# Side-chain replacements in a minibinder against a DUF4178 domain-containing protein

The target is a DUF4178 domain-containing protein from Nonlabens sp.

Target sequence: MFWNKKNPDLNKLGLGTGLKTQKEKWTVTEISNYDWGVDGRSVEYLLTSGDGREAYLEVERFEGENEIYFSEVVPIERNILEQAIKDAGIIFKDINFELDEHYNGSFKNETLMTSWRPVESFLFYDLNEMMITIEVIENTKFQAFYGKEITENEIKF

Starting binder sequence: MENPEIAFERFLLALLRGDEEGAKEKREKLKEAFKANGGKFPNKRELFEKVVEEYKPDRKRRKEMGKAVRKLLKEVKEELKEEKKKKKKK

Predicted complex (target, then binder):
Amino acid sequence: MFWNKKNPDLNKLGLGTGLKTQKEKWTVTEISNYDWGVDGRSVEYLLTSGDGREAYLEVERFEGENEIYFSEVVPIERNILEQAIKDAGIIFKDINFELDEHYNGSFKNETLMTSWRPVESFLFYDLNEMMITIEVIENTKFQAFYGKEITENEIKF
Amino acid sequence: MENPEIAFERFLLALLRGDEEGAKEKREKLKEAFKANGGKFPNKRELFEKVVEEYKPDRKRRKEMGKAVRKLLKEVKEELKEEKKKKKKK
């Protein structure tokens, strides 16, 4: 099987898959699926390092191309996140991020076997293409991520 | 000097239509308009959203347009910073 000697399909990684990116070794420990309707579908992997650090790898497929994002949860208070959505902007670590994209969809944590739950996603960018993503789950739970787009070349198995 | 809002709209339309040569020309005019306004453009988001709502580019095209605008603004900020340094040395 010639193709099996190369990298696995990023859209179909399994639990326990090891990979290296961002100068660290990770193991896939959770898998979630997102459905954004006409804006596409994505799969999200919780990455856990040997020392217990966590990050997220999200693979979005749209019109035959993959967009890949690496991010970490950042602790930002809910009231600040709510204001960021109203202002269409947020200052994080003294850097200005402006709202550019807004999506409505559903997600399901396949590993924890949750139901599909509604989610909104608000994507803010700085001038260097770093991202703050605010997810609002079930219209009540706010979570923020700090990350960036990466290329497939940055992921080694 | 071209009106900044008109220059911005023309730049976005060139990007949306895939007019590479037109986009380069309009980008330079827009850069000068941003610099003349101190790197600020208070209606930028509203104008961007109006173009998107009217012409409805697909997701990939919209992301590319946003990225192009942020890249231009980064250049404007860097050029204004360099010009400020030259004035301080005198």

The structures and binding effects described here, however plausible, are computed predictions rather than measurements.

## 1. Arg59Tyr

Following Arg59Tyr, the binder is predicted to bind far less tightly than the template, meaning the best design so far, here the starting sequence. Arg59, on binder helix 4, forms salt bridges with target Glu60 and Glu67 and lies against Asp39, Phe62 and Tyr103. With tyrosine, the binder cannot be placed reliably. A neutral ring probably cannot stand in for a positive charge among these carboxylates, and Arg59 is kept.

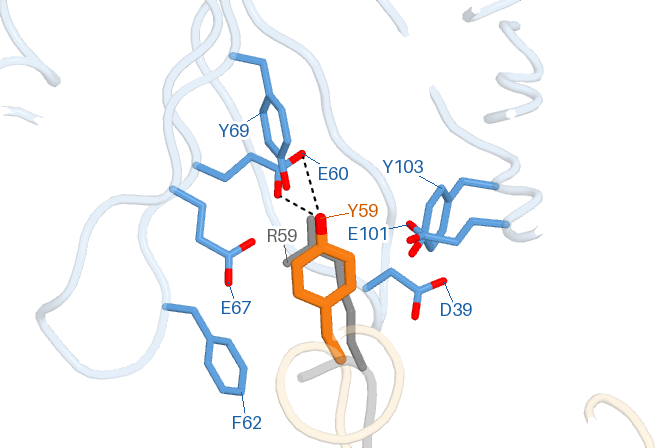
Arg59Tyr, with the old side chain in gray, the new one in orange, and target residues including Asp39, Glu60, Phe62 and Glu67 in blue. Each close-up shows one of several predicted models, with close polar atoms joined by dashes; some don't hold up in repeat predictions, and the text doesn't count them.

## 2. Arg45Phe

The Arg45Phe mutant is predicted to engage the target more strongly than the template does. Arginine at this helix 3 position rests against target Ala88, whereas phenylalanine lies along target Leu99, Asp100 and Glu101. Although this stretch is acidic, its leucine and the carbon portions of its other side chains plausibly offer a good surface for a flat, nonpolar ring. The mutant becomes the template.

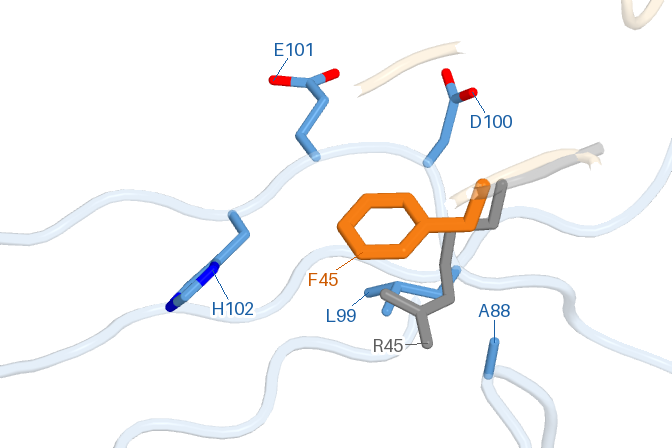
Arg45Phe beside target Ala88 and Leu99 to His102, with the old binder laid onto the new pose.

## 3. Lys63Ile, Arg70Asn and Lys77Arg

For Lys63Ile, Arg70Asn and Lys77Arg together, the predicted consequence for complex formation is a large loss. In the template, Lys63 pairs with target Glu101, Arg70 bridges target Asp100 and Glu129 while leaning on Tyr125, and Lys77 touches target Leu127. The mutant has no dependable binding geometry. Stripping helix 4 of the charges at 63 and 70 is a likely cause, although the replacements cannot be judged separately. None is retained.

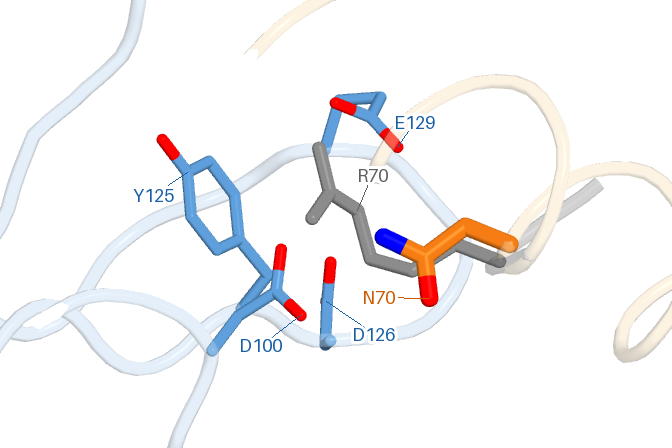
Arg70Asn near target Asp100, Tyr125 and Glu129, with the mutant laid onto the template's pose.

## 4. Lys74Arg

With Lys74Arg, modelled binding to the target drops. Lys74, on helix 4, lies against target Leu127 and hydrogen-bonds to Asn128 in the same loop. Arginine preserves the charge and the leucine contact but loses the hydrogen bond, which suggests that the compact amino group of lysine fits this loop better than a broad guanidinium. Lys74 stays.

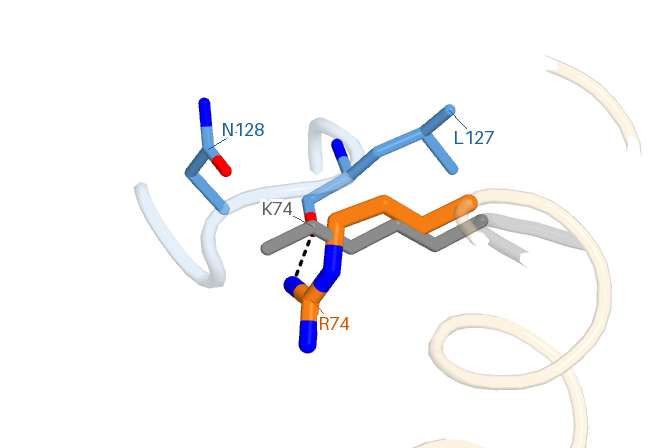
Lys74Arg beside target Leu127 and Asn128.

## 5. Lys63Asn

Following Lys63Asn, the binder is expected to hold the target much less tightly. Lysine runs alongside target Glu101 and forms a salt bridge with it, while asparagine instead hydrogen-bonds to target Glu67. Neither that bond nor a new salt bridge from binder Lys44 to target Asp100 compensates. Position 63 appears to need length and positive charge, and the template is unchanged.

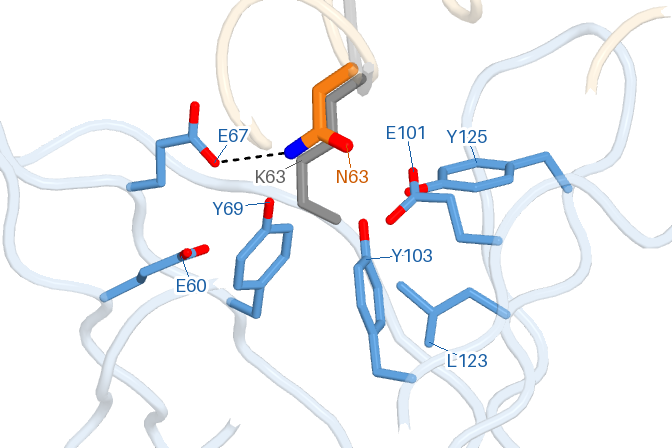
Lys63Asn among target residues including Glu67, Tyr69, Glu101 and Tyr125.

## 6. Arg62Glu

The Arg62Glu mutant is computed to engage the target far less strongly than the template. Arg62, on helix 4, donates a hydrogen bond to the backbone of target Asp100 and rests against Glu101. No credible complex emerges with glutamate, which lacks the donor group and is presumably repelled by these acidic residues. The replacement is discarded.

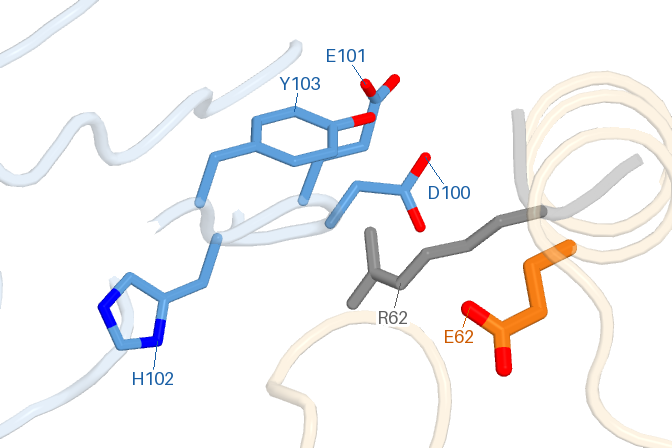
Arg62Glu beside target Asp100, Glu101, His102 and Tyr103.

## 7. Lys44Tyr, Phe45Tyr and Lys60Arg

Combining Lys44Tyr, Phe45Tyr and Lys60Arg brings a large predicted loss in complex formation. Tyr44 touches target Glu98 but cannot reproduce the salt bridge made by lysine. Tyr45 keeps target Leu99 and meets Ala88, leaving Asp100 and Glu101. Arg60 stays against target Phe62 while switching its ionic partner from Glu65 to Glu63. Any of these changes could contribute, and none is carried forward.

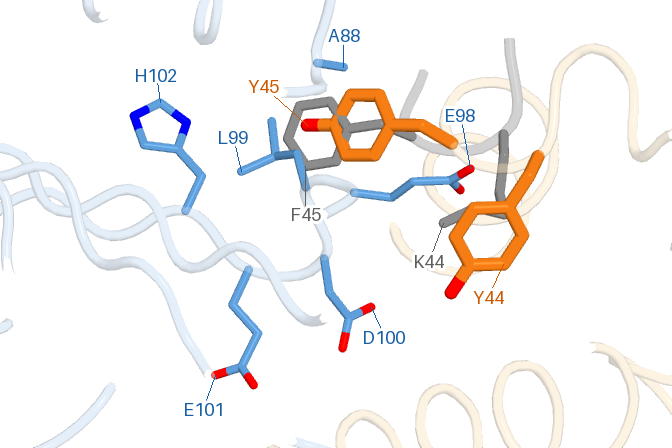
Phe45Tyr and Lys44Tyr with target Ala88 and Glu98 to His102.

## 8. Phe45Ile, Arg62Gln and Lys63Arg

With Phe45Ile, Arg62Gln and Lys63Arg, modelled binding falls steeply. The original residues all converge on the target strand from Leu99 to Glu101, through the ring of Phe45, the hydrogen bond of Arg62 and the salt bridge of Lys63. Disturbing them together may loosen the hold on that strand, but the mutant's placement is too uncertain to show which contacts survive. The template stands.

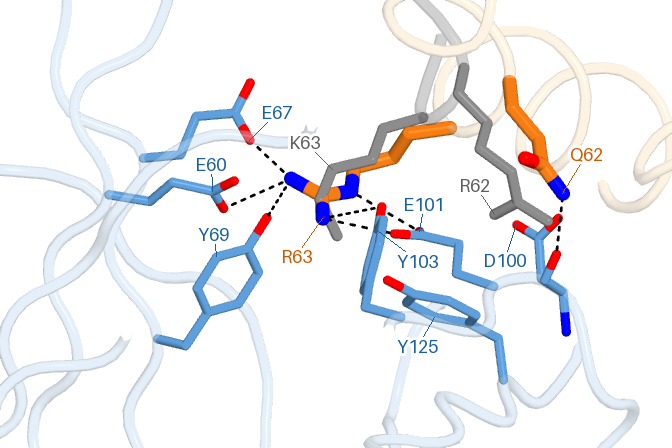
Lys63Arg and Arg62Gln among target residues including Glu67, Asp100 and Glu101.

## 9. Arg62Ala

After Arg62Ala, the binder is predicted to bind less tightly. Alanine keeps neither the hydrogen bond to the target Asp100 backbone nor the contact with Glu101, and the binder shifts. Its Lys44 loses target Glu98, and its Phe45 leaves target Leu99 and Asp100. Binder Glu9 and Arg10 now meet Glu98, the former bringing like charges together. Arg62 thus seems to help set the position of the whole binder, and it is retained.

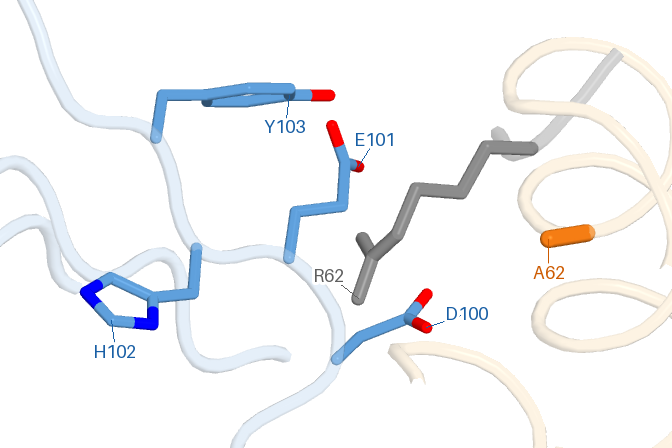
Arg62Ala beside target Asp100 to Tyr103.

## 10. Lys44Ser, Phe45His and Arg62Gln

The mutant carrying Lys44Ser, Phe45His and Arg62Gln is predicted to engage the target much more weakly than the template. Serine gives up the salt bridge to target Glu98, and histidine touches target Ala88 and Leu99 without covering Asp100 or Glu101. Glutamine preserves the hydrogen bond to the Asp100 backbone but not the Glu101 contact.

Elsewhere, binder Phe48 meets target Asp100, and target Leu127 exchanges binder Lys74 and Lys77 for Arg70 and Leu73. Reduced positive charge facing an acidic surface is a reasonable explanation, though no single replacement can be blamed. All are set aside.

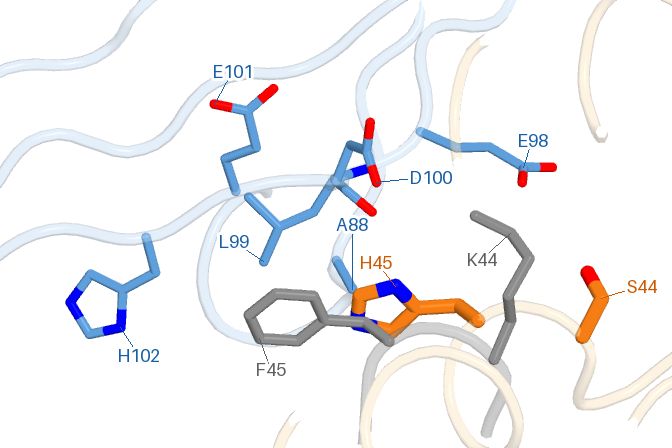
Phe45His and Lys44Ser with target Ala88 and Glu98 to His102.

## 11. Lys44Tyr

For Lys44Tyr alone, the computed effect on complex formation is a large loss. The template's salt bridge to target Glu98 is no longer possible, and the binder finds no well-defined position. This replacement is therefore damaging even without its companions in mutant 7, probably because helix 3 needs a cation here. Lys44 remains.

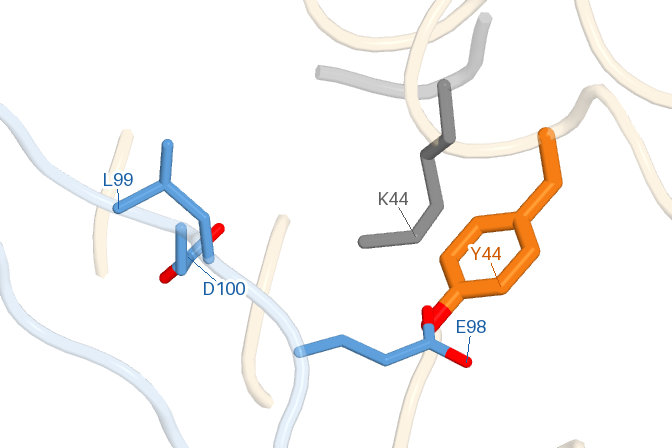
Lys44Tyr beside target Glu98, Leu99 and Asp100.

## 12. Leu30Phe, Arg59Lys and Leu73Met

With Leu30Phe, Arg59Lys and Leu73Met, predicted binding declines. Position 30, on helix 2, makes no lasting target contact in either form, and position 73 only grazes the target before and after. Lys59 keeps the salt bridge to target Glu60 and the contacts with Asp39 and Tyr103, and adds a hydrogen bond to the Asp39 backbone, but no longer fits against Glu60 or Phe62. Binder Arg70 gains packing with target Glu129.

The flat head of Arg59 may fill its site better than lysine does, although effects of the other replacements cannot be excluded. The template is kept.

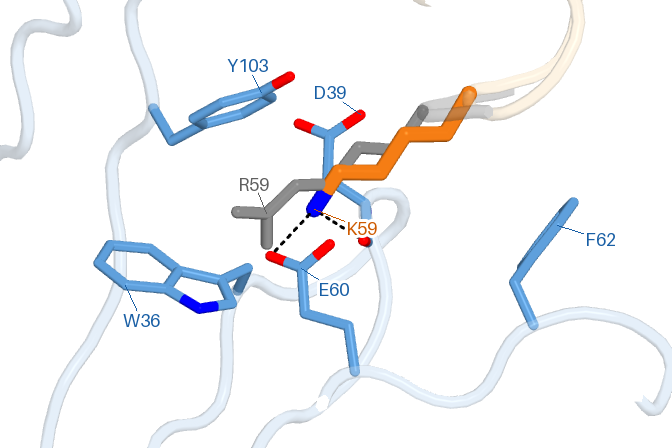
Arg59Lys among target Trp36, Asp39, Glu60, Phe62 and Tyr103.

## 13. Gly66Asn

Following Gly66Asn, the binder is expected to bind the target more tightly. Glycine at this helix 4 position scarcely reaches target Asp100, whereas asparagine settles against it and hydrogen-bonds to its backbone. Salt bridges also appear between binder Lys44 and target Asp100, and between binder Arg62 and target Asp39. The short amide seems to fill a gap while satisfying a polar backbone group. This mutant, which also carries Phe45, becomes the template.

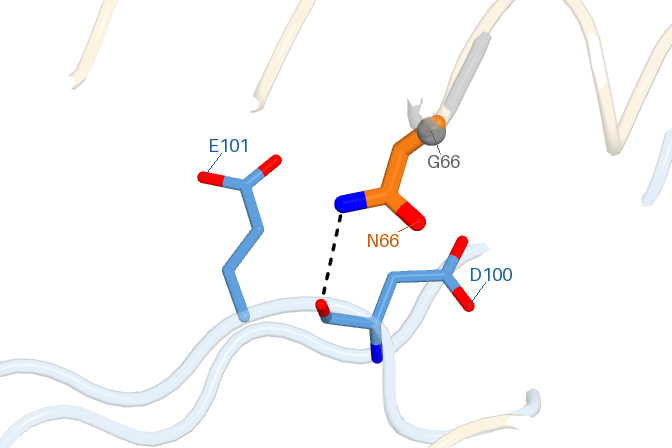
Gly66Asn beside target Asp100 and Glu101.

## 14. Lys44Arg

The Lys44Arg mutant is predicted to engage the target about as strongly as the template. Arginine maintains the salt bridges to target Glu98 and Asp100, giving up only the close packing of lysine against Glu98. Set beside the tyrosine result, this suggests that charge matters more than exact shape at position 44. The template keeps its lysine.

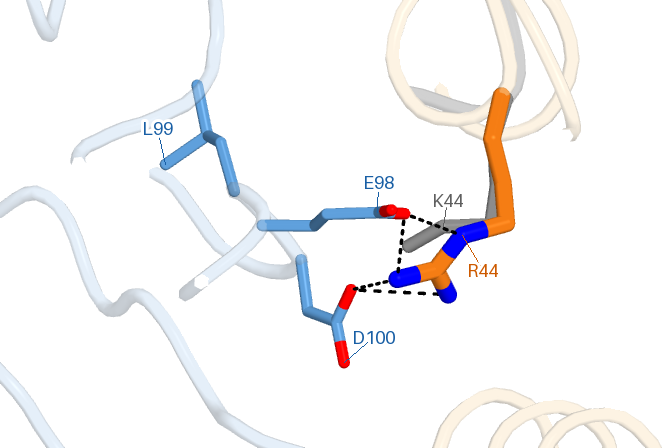
Lys44Arg beside target Glu98, Leu99 and Asp100.

## 15. Phe45Arg, Lys60Tyr and Leu73Tyr

The modelled consequence of Phe45Arg, Lys60Tyr and Leu73Tyr is a large loss in complex formation. Phe45 covers target Leu99 through His102 in the template, whereas arginine reaches only Ala88 and Leu99, hydrogen-bonding to the latter's backbone. Tyr60 retains the contact with target Phe62 but forfeits the salt bridge to Glu65, and Tyr73 makes fuller contact with target Leu127.

Binder Lys63 also trades target Glu101 for Glu67, and binder Arg59 gains a hydrogen bond to target Tyr103. The new contacts apparently do not offset those lost, and the template is unchanged.

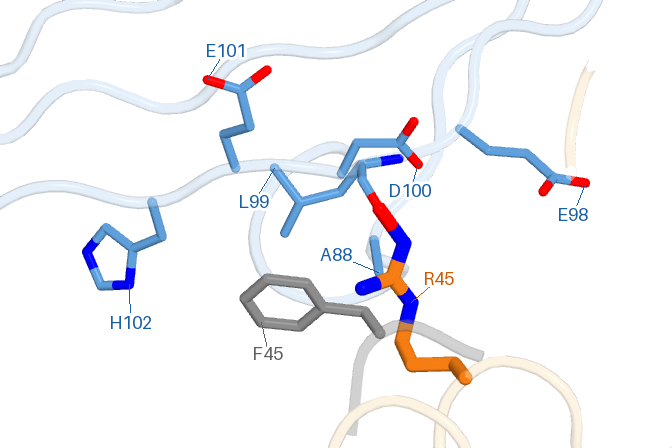
Phe45Arg with target Ala88 and Glu98 to His102.

## 16. Arg59Asp

With Arg59Asp, computed binding drops sharply. Arginine pairs with target Glu60 and lies against Asp39 and Tyr103, so aspartate would bring a short, negative side chain into an already acidic site. No trustworthy arrangement of the complex results, consistent with repulsion and with the earlier response to tyrosine. Arg59 stays.

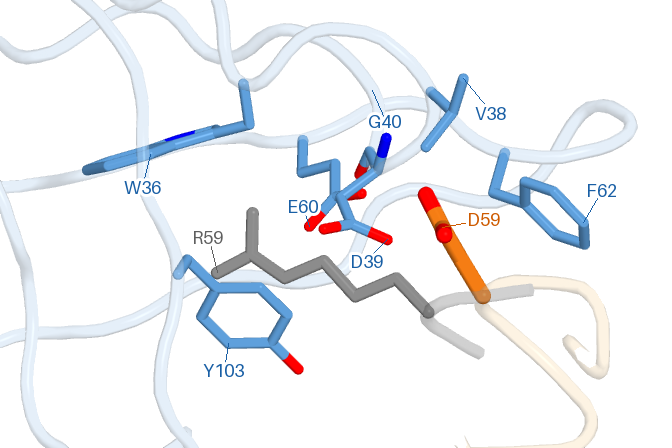
Arg59Asp near target Asp39, Glu60, Phe62 and Tyr103, with the mutant laid onto the template's pose.

## 17. Leu72Val, Lys77Gln and Lys90Arg

Following Leu72Val, Lys77Gln and Lys90Arg, the binder is predicted to bind more tightly. Gln77 rests on target Leu127 as lysine did. Neither position 72, on helix 4, nor position 90, at the binder's C-terminus, has a persistent target contact before or after. The contacts do not explain the gain, and no one replacement can be credited. All three enter the template.

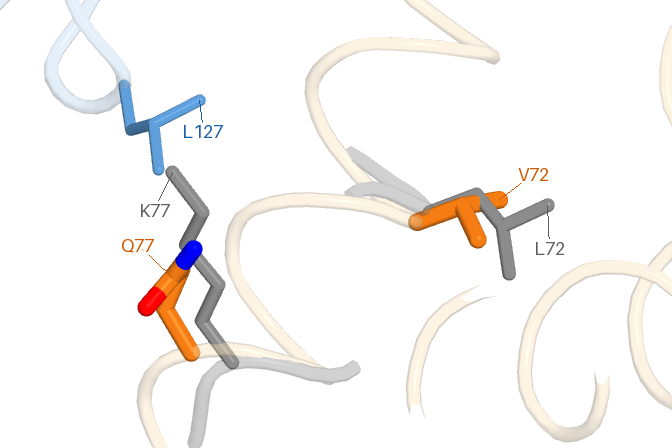
Lys77Gln and Leu72Val with target Leu127.

## 18. Lys44Glu, Arg62Gln and Arg70Met

The mutant combining Lys44Glu, Arg62Gln and Arg70Met is expected to engage the target far less strongly than the template. It reverses the charge facing target Glu98 and Asp100 at position 44, neutralizes the partner of target Asp39 at 62, and removes the cation bridging target Asp100 and Glu129 at 70. The binder has no convincing docked position, most likely because so much charge complementarity disappears at once. These replacements are not adopted.

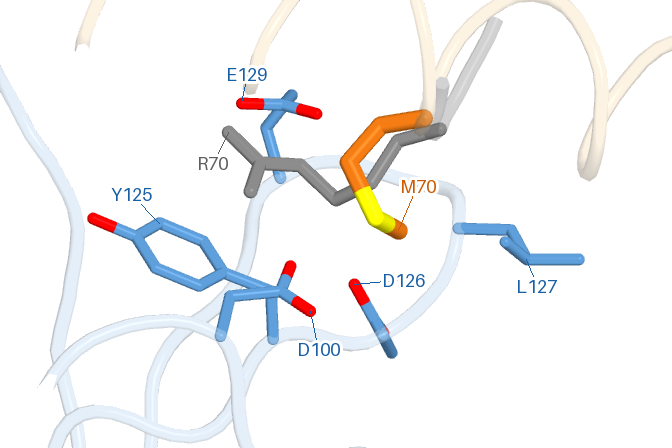
Arg70Met near target Asp100, Tyr125, Leu127 and Glu129, with the mutant laid onto the template's pose.

## The final design and the target's preferences

The best design overall is mutant 17, which carries Arg45Phe, Gly66Asn, Leu72Val, Lys77Gln and Lys90Arg. Its predicted binding is far better than that of the starting design, and its interface is modelled with confidence.

Final binder sequence: MENPEIAFERFLLALLRGDEEGAKEKREKLKEAFKANGGKFPNKFELFEKVVEEYKPDRKRRKEMNKAVRKVLKEVQEELKEEKKKKKKR

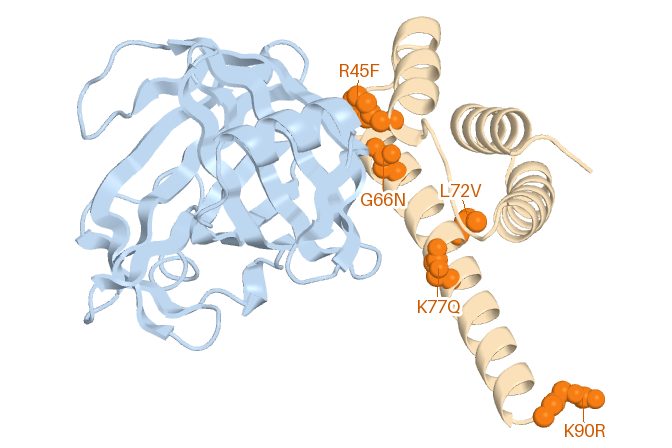
The final complex, with the target in pale blue, the binder in pale orange, and side chains that differ from the start as orange spheres.

The predictions favor a binder that presents long, positive side chains to the target's acidic strands. On helix 4, Arg59 pairs with target Glu60 and Glu67, Arg62 with target Asp39, and Lys63 with target Glu101 while hydrogen-bonding to Tyr69 and Tyr125. On helix 3, either lysine or arginine at 44 serves target Glu98 and Asp100. Single replacements support each of these positions. Binder Lys60 and Arg70 fit the same pattern, although they are altered only in combinations.

Uncharged residues are favored where they add a close fit: phenylalanine at 45 along target Leu99 to His102, and asparagine at 66 against the target Asp100 backbone. At the target's Leu127 and Asn128 loop, lysine is preferred to arginine at binder position 74, while 77 accommodates a neutral glutamine. The changes to avoid are neutral or acidic side chains at 44, 59, 62 and 63, and exchanges that conserve charge but sacrifice a specific hydrogen bond.